A nanobody against a RelE/StbE family toxin

The target was a RelE/StbE family addiction module toxin from Bacillota. Its site combined an N-terminal strand with neighbouring helices and a loop, and mixed nonpolar side chains with polar and charged ones.

Target sequence: MAKYQVVFASSFEKEFSRLDNGVQKQILKWIGKHLVNVDFPTAPGKTLKGDLRDYVRFRVGDYRIISLVDENLFVITNIHVGHQRDSYK

Starting nanobody sequence: EVQLVESGGGVVQPGRSLRLSCAASGFRMILYAMHWVRQAPGKGLEWIGNIFGIDIISYNPSLKSLVTISRDDSTNTLYLQMNSLRAEDTAIYYCARSLNELGPFDYWGKGTLVTVSS

Modelled complex:
């Protein structure tokens, strides 16, 4: 049975490079543990809806990782902060 | 433009150690699978190993005890440490890139020649 593999899209690389190095390490370590060379991904991902239904969103700390899933391949397309402090008015 | 440049080859005596380098430009190695491959005179290509992400490293089982692959993200440089060199380790050593651990390779360096001779 083929194991899952990961590819990083250029859109991800651009967003990833703006993160500080500690966050970059955290994100890549998580991806390696949960998505790379696995038979069945164990981390809960949330399938997106509508035109994005081939995409899964993963939570890693304060960050969200967006991935296209094509058979046994994760194409990591985006990363952004999911947690933000409300500003009050 | 993507470029890969190997260095560190040369003539070395049997039993010695040698570290090869591969400097990359145009992309960040940490987001790709980076491989070492060698070709001895008159032989086919032999895969040595790769590194993907932070710490996912794989080796050709026949070479695992003799080599170590590492990467320095701050200098975007891939390394191959070779120990206890033998005459059969004489080869052109290449670094290569792929999008994931399984290939295929999309960019290669020109290689660096290692000659192990007494």
């Amino acid at each position: 049975m083929a194991k899952y593999q990961v590819v990083f899209a250029s859109s991800f690389e651009k967003e990833f490079s703006r993160l500080d190095n500690g966050v970059q390490k955290q994100i890549l370590k998580w991806i390696g543990k949960h998505l790379v060379n696995v038979d069945f991904p164990t981390a809960p991902g949330k399938t997106l809806k509508g035109d994005l239904r081939d995409y899964v969103r993963f939570r890693v700390g304060d960050y969200r990782i967006i991935s296209l899933v094509d058979e046994n391949l994760f194409v990591i397309t985006n990363i952004h902060v999911g947690h933000q402090r409300d500003s009050y008015k | 433009e993507v470029q890969l440049v190997e260095s560190g080859g040369g003539v070395v005596q049997p039993g010695r150690s040698l570290r090869l380098s591969c400097a990359a430009s145009g992309f960040r190695m940490i987001l790709y699978a980076m491989h070492w491959v060698r070709q001895a005179p008159g032989k086919g290509l032999e895969w040595i190993g790769n590194i993907f992400g932070i710490d996912i490293i794989s080796y050709n089982p026949s070479l695992k005890s003799l080599v170590t692959i590492s990467r320095d993200d701050s200098t975007n440089t891939l390394y191959l440490q070779m120990n206890s060199l033998r005459a059969e380790d004489t080869a052109i050593y290449y670094c290569a890139r792929s999008l994931n651990e399984l290939g295929p390779f999309d960019y290669w360096g020109k290689g660096t020649l290692v000659t192990v001779s007494s």

Both chains are numbered sequentially, without an antibody numbering scheme. All structures and changes in binding were computed, and none was checked by measurement. Each variant was built on and compared with the incumbent, the best design up to that point.

For L31Y+L99V, the predicted binding verdict was strongly unfavorable. Binder L31, in CDR1, had rested against target F8, E13 and F16, and binder L99, in CDR3, against target V7. The variant could not be placed reliably. Tyrosine may have crowded the aromatic patch, or valine fallen short of the strand, but the effects were not separated.

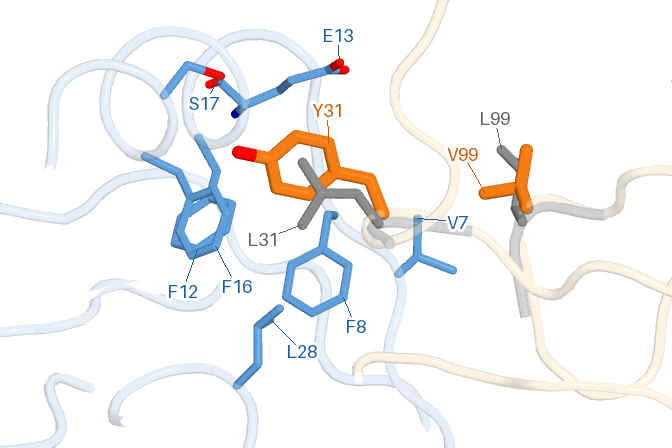
L31Y+L99V overlaid on the earlier pose near target V7, F8, E13 and F16, with old side chains gray, new ones orange and target residues blue. Only one of the repeated predictions is pictured each time, with dashes for its possible hydrogen bonds; some don't hold up in repeat predictions, and the text doesn't count them.

R28F+Y32R+L99E was predicted to bind more loosely than the incumbent. In CDR1, position 28 traded a hydrogen bond to target Q24 for packing on F16 and S17, while position 32 went from grazing target E13 to forming a salt bridge with it. Binder E99 still lay against target V7. A carboxylate beside that nonpolar residue may have cost more than the new contacts returned.

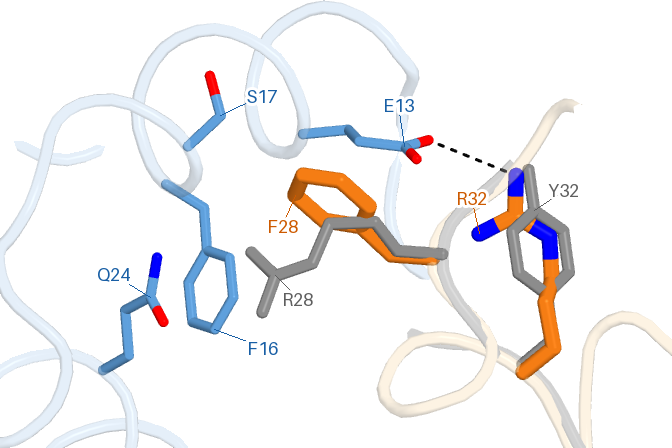
R28F and Y32R with target E13, F16, S17 and Q24.

According to the model, R28T+Y32F+I56M likely diminished binding greatly. Binder R28 had hydrogen-bonded to target Q24, binder Y32 had brushed target E13, and I56 in CDR2 had covered target G32 and V36. With no dependable structure for the variant, the loss could not be traced to a particular contact.

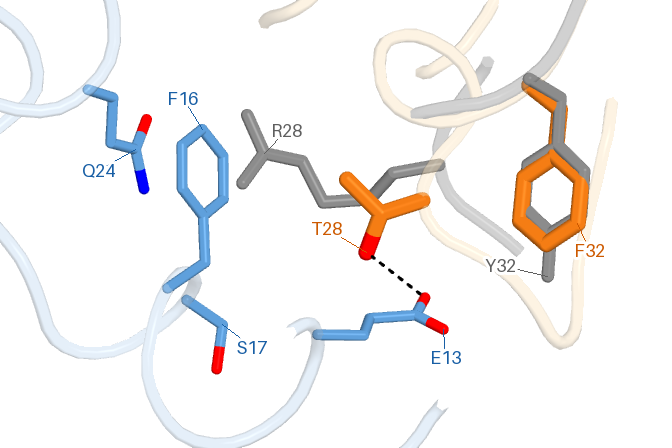
R28T and Y32F with target E13, F16, S17 and Q24.

After L102D, the predicted affinity was far lower. The CDR3 leucine had leaned on target Q5 in the strand, and the variant had no well-defined placement. Aspartate is shorter and costly to remove from water, so the position may have needed an uncharged packing surface, even against a polar partner.

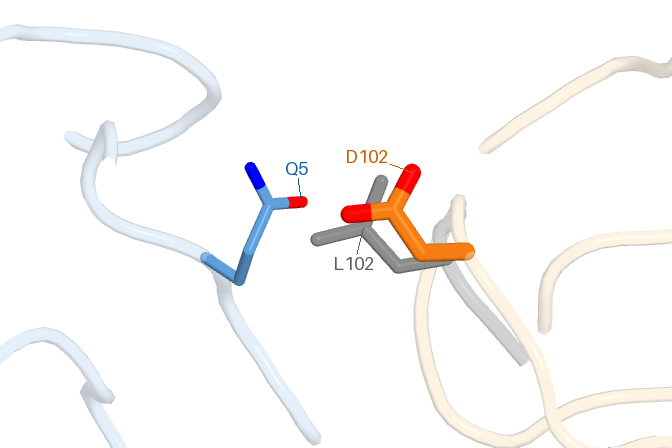
L102D overlaid on the earlier pose beside target Q5.

The computed verdict on F27L+I30L+L31V was strongly unfavorable. In CDR1, F27 had only skimmed target E13, I30 had met target L28, and L31 had sat against target F8, E13 and F16. No trustworthy complex emerged. All three replacements remained hydrophobic, which suggested that shape and reach also mattered in this loop.

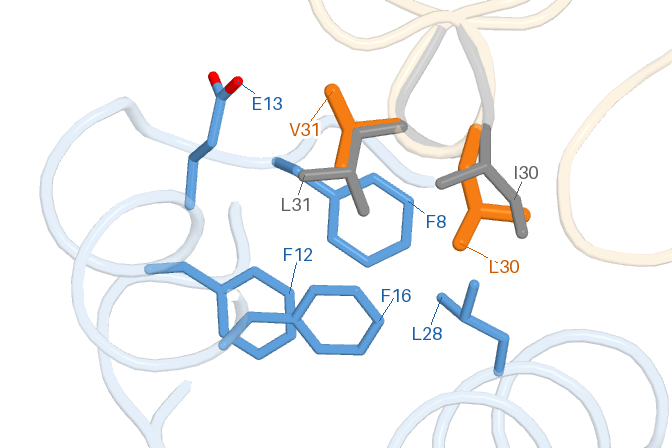
L31V and I30L overlaid on the earlier pose near target F8, E13, F16 and L28.

The model flagged R28S+L99V as probably much looser than the incumbent. Its binding geometry was unresolved, but serine could hardly span the distance that arginine had covered to target Q24, and valine offered less reach toward target V7. Every variant that replaced binder L99 had fared worse, although none changed it alone.

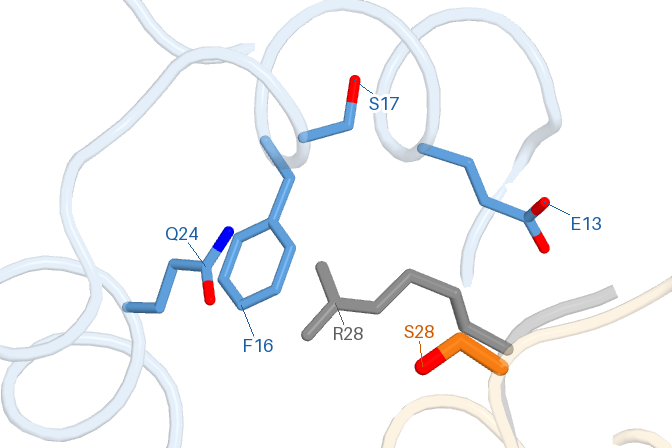
R28S with target E13, F16, S17 and Q24.

By the calculation, F52M+I56W likely weakened binding. In CDR2, F52 had touched target V6, F8 and V36, whereas methionine kept only F8. Binder W56 added target F8 and I31 to the isoleucine's contacts with G32 and V36, and binder Y32 gained a hydrogen bond to target E13. However, the salt bridge from binder D55 to target K29 disappeared, along with the packing of binder N100 on target Q5 and the hydrogen bond from binder E101 to target N37. The bulky indole may have made its contacts at the expense of the wider fit.

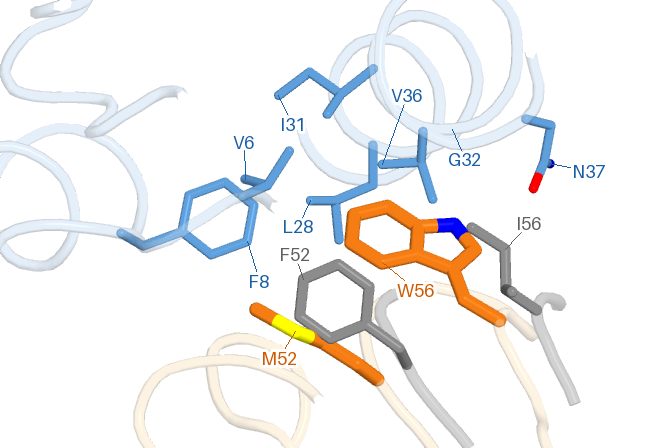
F52M+I56W with target V6, F8, I31, G32 and V36.

With L102E, the expected affinity was far lower. Where leucine had packed against target Q5, no reliable arrangement was found for glutamate. Its extra methylene did not rescue the loss seen with aspartate, pointing to negative charge or lost nonpolar surface more than to length.

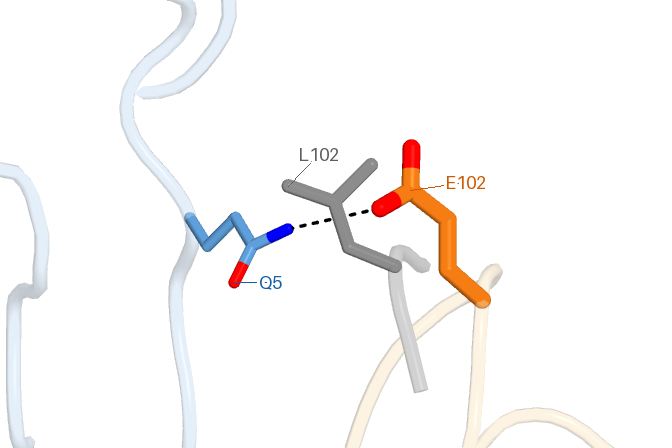
L102E beside target Q5.

For I54W, the modelled verdict was strongly unfavorable. This CDR2 isoleucine had lain along a helix, against target K25 and L28, and the variant's position was uncertain. A compact aliphatic group suits leucine and the hydrocarbon stem of lysine, whereas the rigid indole was plausibly too large.

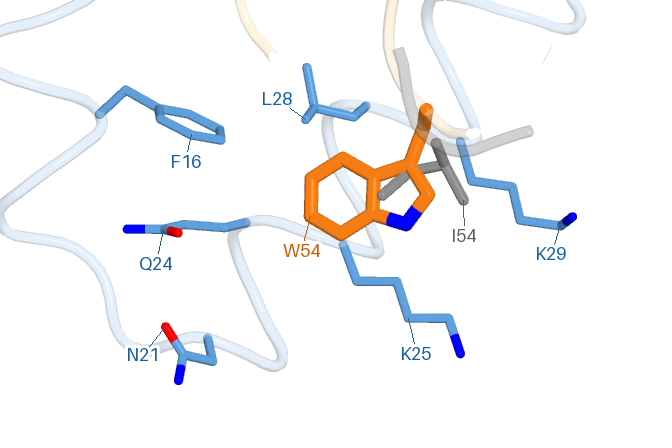
I54W overlaid on the earlier pose near target K25, L28 and K29.

I56M was flagged in the prediction as much looser than the incumbent. Isoleucine had contacted target G32 and V36, and the methionine variant yielded no credible complex. Exchanging a branched side chain for a flexible one may have loosened the packing, but the contacts did not explain so large an effect.

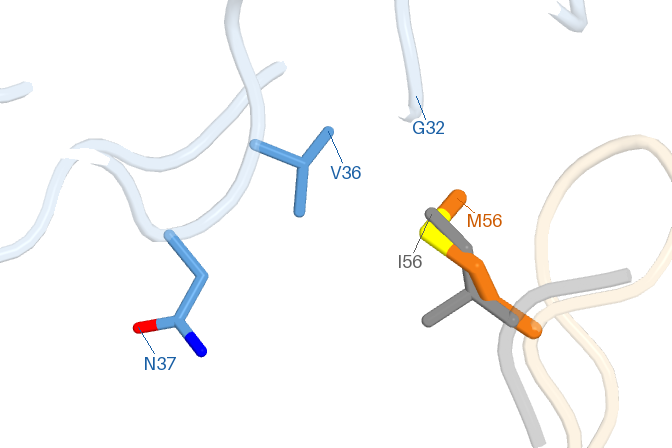
I56M with target G32, V36 and N37.

From the model, Y32F+G53L likely enhanced binding, and it became the incumbent. Binder F32 packed against target E13, which tyrosine had scarcely reached. In CDR2, leucine met target F8 and I31 where glycine had made no lasting contact, although binder N100 lost its packing on target Q5. Added nonpolar burial was a plausible cause, but neither replacement could be credited alone.

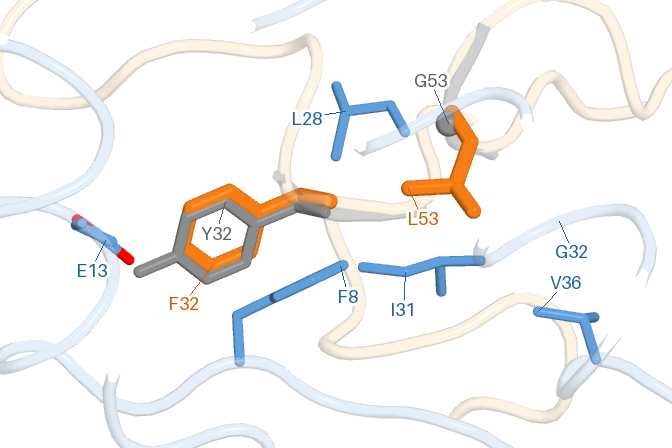
Y32F+G53L with target F8, E13 and I31.

After E101Q, the predicted affinity was higher, and this replacement too was carried forward. In the incumbent, this CDR3 glutamate had only grazed target Q5 and V36; glutamine formed a hydrogen bond to target N37. A neutral amide can both donate and accept hydrogen bonds and sheds water more cheaply than a carboxylate, which may have suited this loop.

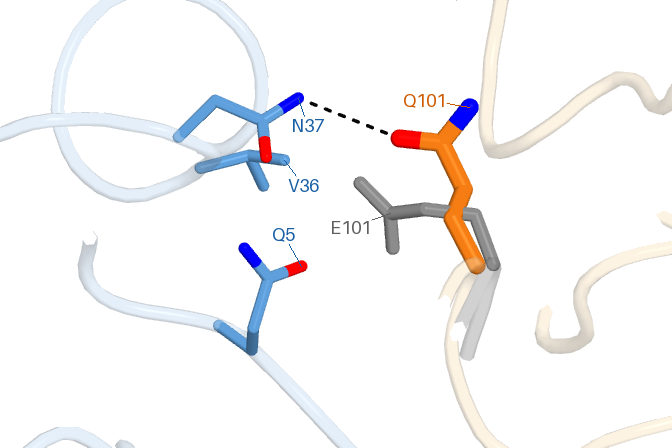
E101Q with target Q5, V36 and N37.

The predicted verdict on I30R+L31D+F52W was strongly unfavorable. Binder I30 had contacted target L28, binder L31 target F8, E13, F16 and L28, and binder F52 target V6, F8 and V36. The variant could not be positioned with confidence. Two charges facing a mostly nonpolar patch, one of them an acid near target E13, were likely liabilities, as was the larger ring.

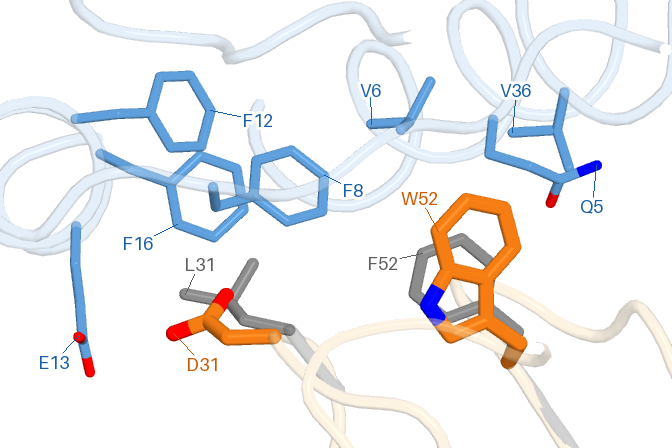
F52W and L31D overlaid on the earlier pose near target V6, F8, E13, F16 and V36.

R28I+I30V+G103A was computed to be tighter than the incumbent and took its place. Binder position 28 exchanged its hydrogen bond to target Q24 for a backbone hydrogen bond to target E13 and packing on E13, F16 and S17. Binder V30 kept target L28 and added F16, while position 103 in CDR3 had no persistent contact before or after. Binder L31 also reached target F12, and binder N100 hydrogen-bonded to the backbone of target V6. In return, binder L53, I56 and Q101 lost their contacts with target I31, G32 and N37, respectively. Closer seating of CDR1 on the helix may have outweighed those losses, though no replacement was isolated.

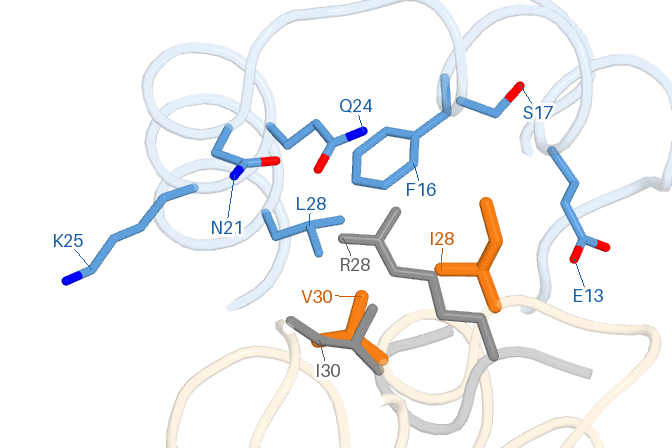
R28I and I30V with target E13, F16, S17, Q24 and L28.

According to the model, I28H+L31F+Q101T likely diminished binding greatly. Histidine lost the isoleucine's hold on target E13, F16 and S17. Binder F31 retained target F8, F12, E13 and F16 but not L28. Binder T101 hydrogen-bonded to target Q5, where glutamine had merely brushed target V36. Binder I56 regained target G32, but binder V30, F52 and I54 parted from target F16, F8 and K25, respectively. The two rings in CDR1 may have disturbed packing across the site.

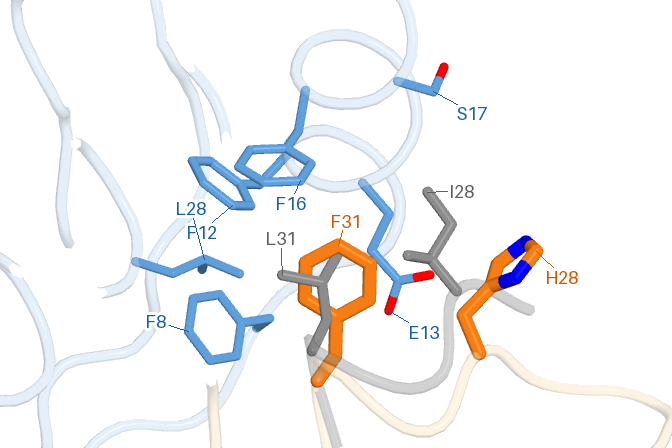
I28H and L31F with target F8, F12, E13, F16, S17 and L28.

After I28T+I56M, the predicted affinity was about the same, and the incumbent stayed. Threonine kept the backbone hydrogen bond and packing with target E13 and added another hydrogen bond to it, perhaps offsetting lost packing on target F16 and S17. Methionine touched target V36 as isoleucine had. I56M had been very costly in the starting design, so its effect apparently depended on the surrounding interface.

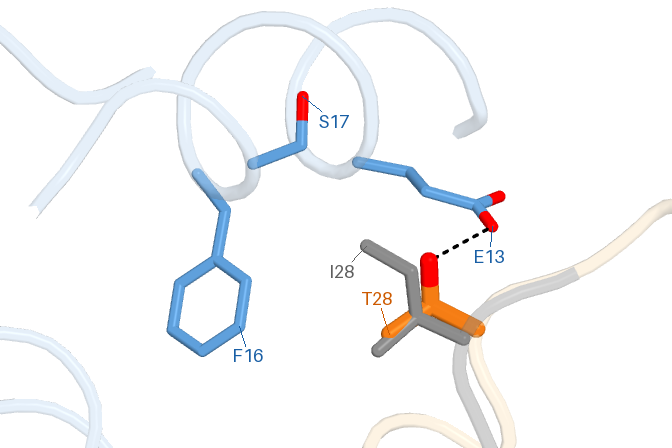
I28T with target E13, F16 and S17.

For L53G, the computed verdict was neutral, and leucine was retained. Returning to glycine removed the packing on target F8 at no evident cost. Binder L31 and F52 also contacted that ring in the incumbent, perhaps making L53 dispensable by this stage, whatever it had contributed earlier.

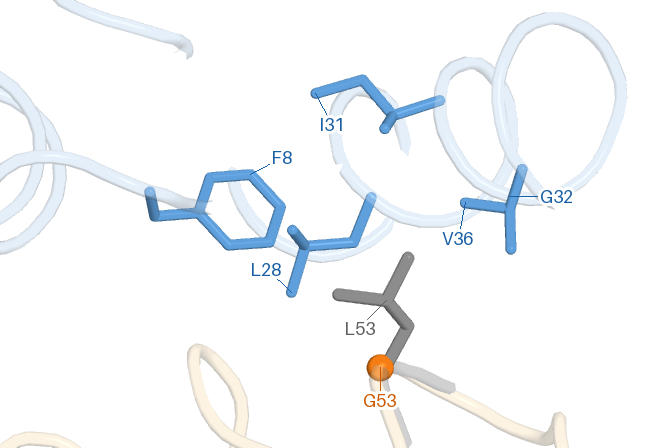
L53G with target F8, L28, I31 and V36.

I28T alone was predicted to be indistinguishable from the incumbent and was not adopted. Threonine again kept the backbone hydrogen bond and packing at target E13, trading contact with target F16 and S17 for a further hydrogen bond to E13. Isoleucine and threonine both branch at the beta carbon, and that shared shape may explain their equivalence.

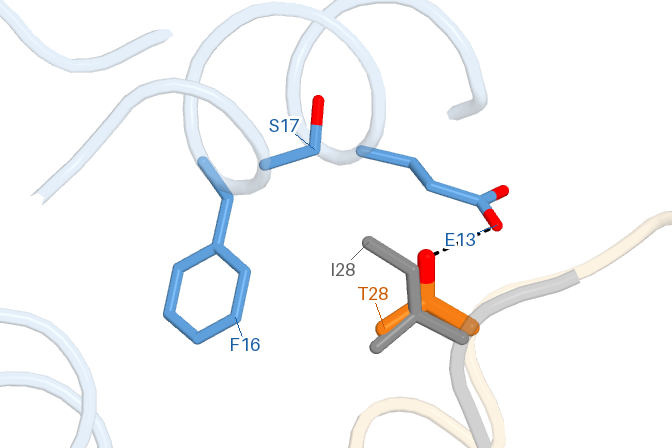
I28T beside target E13, F16 and S17.

By the model's account, I56S likely had little effect on binding, and the incumbent stood. Serine made no sustained contact where isoleucine had met target V36. Together with the tolerated methionine, this suggested that binder position 56 had become peripheral.

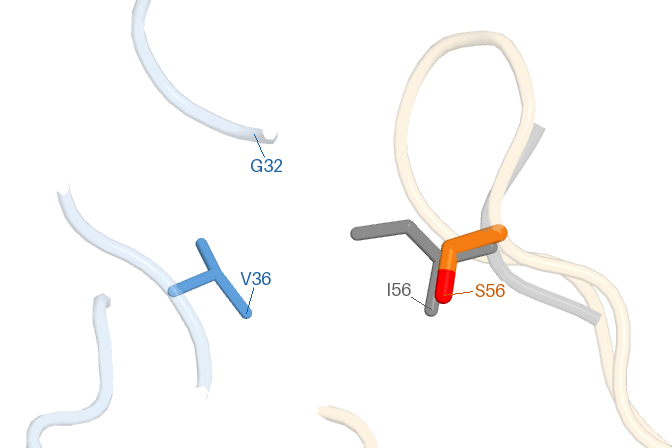
I56S with target G32 and V36.

The best design overall carried R28I+I30V+Y32F+G53L+E101Q+G103A. It was predicted to bind far better than the start, with a confidently modelled interface.

Final nanobody sequence: EVQLVESGGGVVQPGRSLRLSCAASGFIMVLFAMHWVRQAPGKGLEWIGNIFLIDIISYNPSLKSLVTISRDDSTNTLYLQMNSLRAEDTAIYYCARSLNQLAPFDYWGKGTLVTVSS

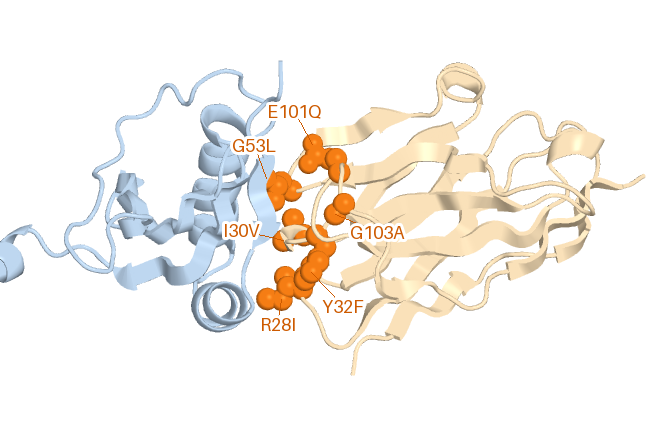
The whole final complex, with the target pale blue, the binder pale orange and side chains that differ from the start as orange spheres.

The predictions favored a closely fitted, largely nonpolar binding surface. In CDR1, that meant leucine at 31 against target F8, F12, E13, F16 and L28, valine at 30 against target F16 and L28, and isoleucine or threonine at 28 with a backbone hydrogen bond to target E13. Phenylalanine at 32 accompanied a gain but was never tested alone. In CDR2, the favored design placed F52 on target F8 and V36, and a compact I54 along target K25, L28 and K29. CDR3 followed the strand, with L99 on target V7, N100 bonded to the backbone of target V6, and L102 on target Q5. Glutamine was preferred to glutamate at binder position 101, although its hydrogen bond did not persist.

The predictions argued most directly against acids at binder position 102 and tryptophan at 54. Replacing binder L31, F52 or L99 was also disfavored, though only ever alongside other changes. Binder positions 53 and 56 each accepted a small residue in the final interface, but the earlier sensitivity of 56 cautioned against assuming that freedom in another design.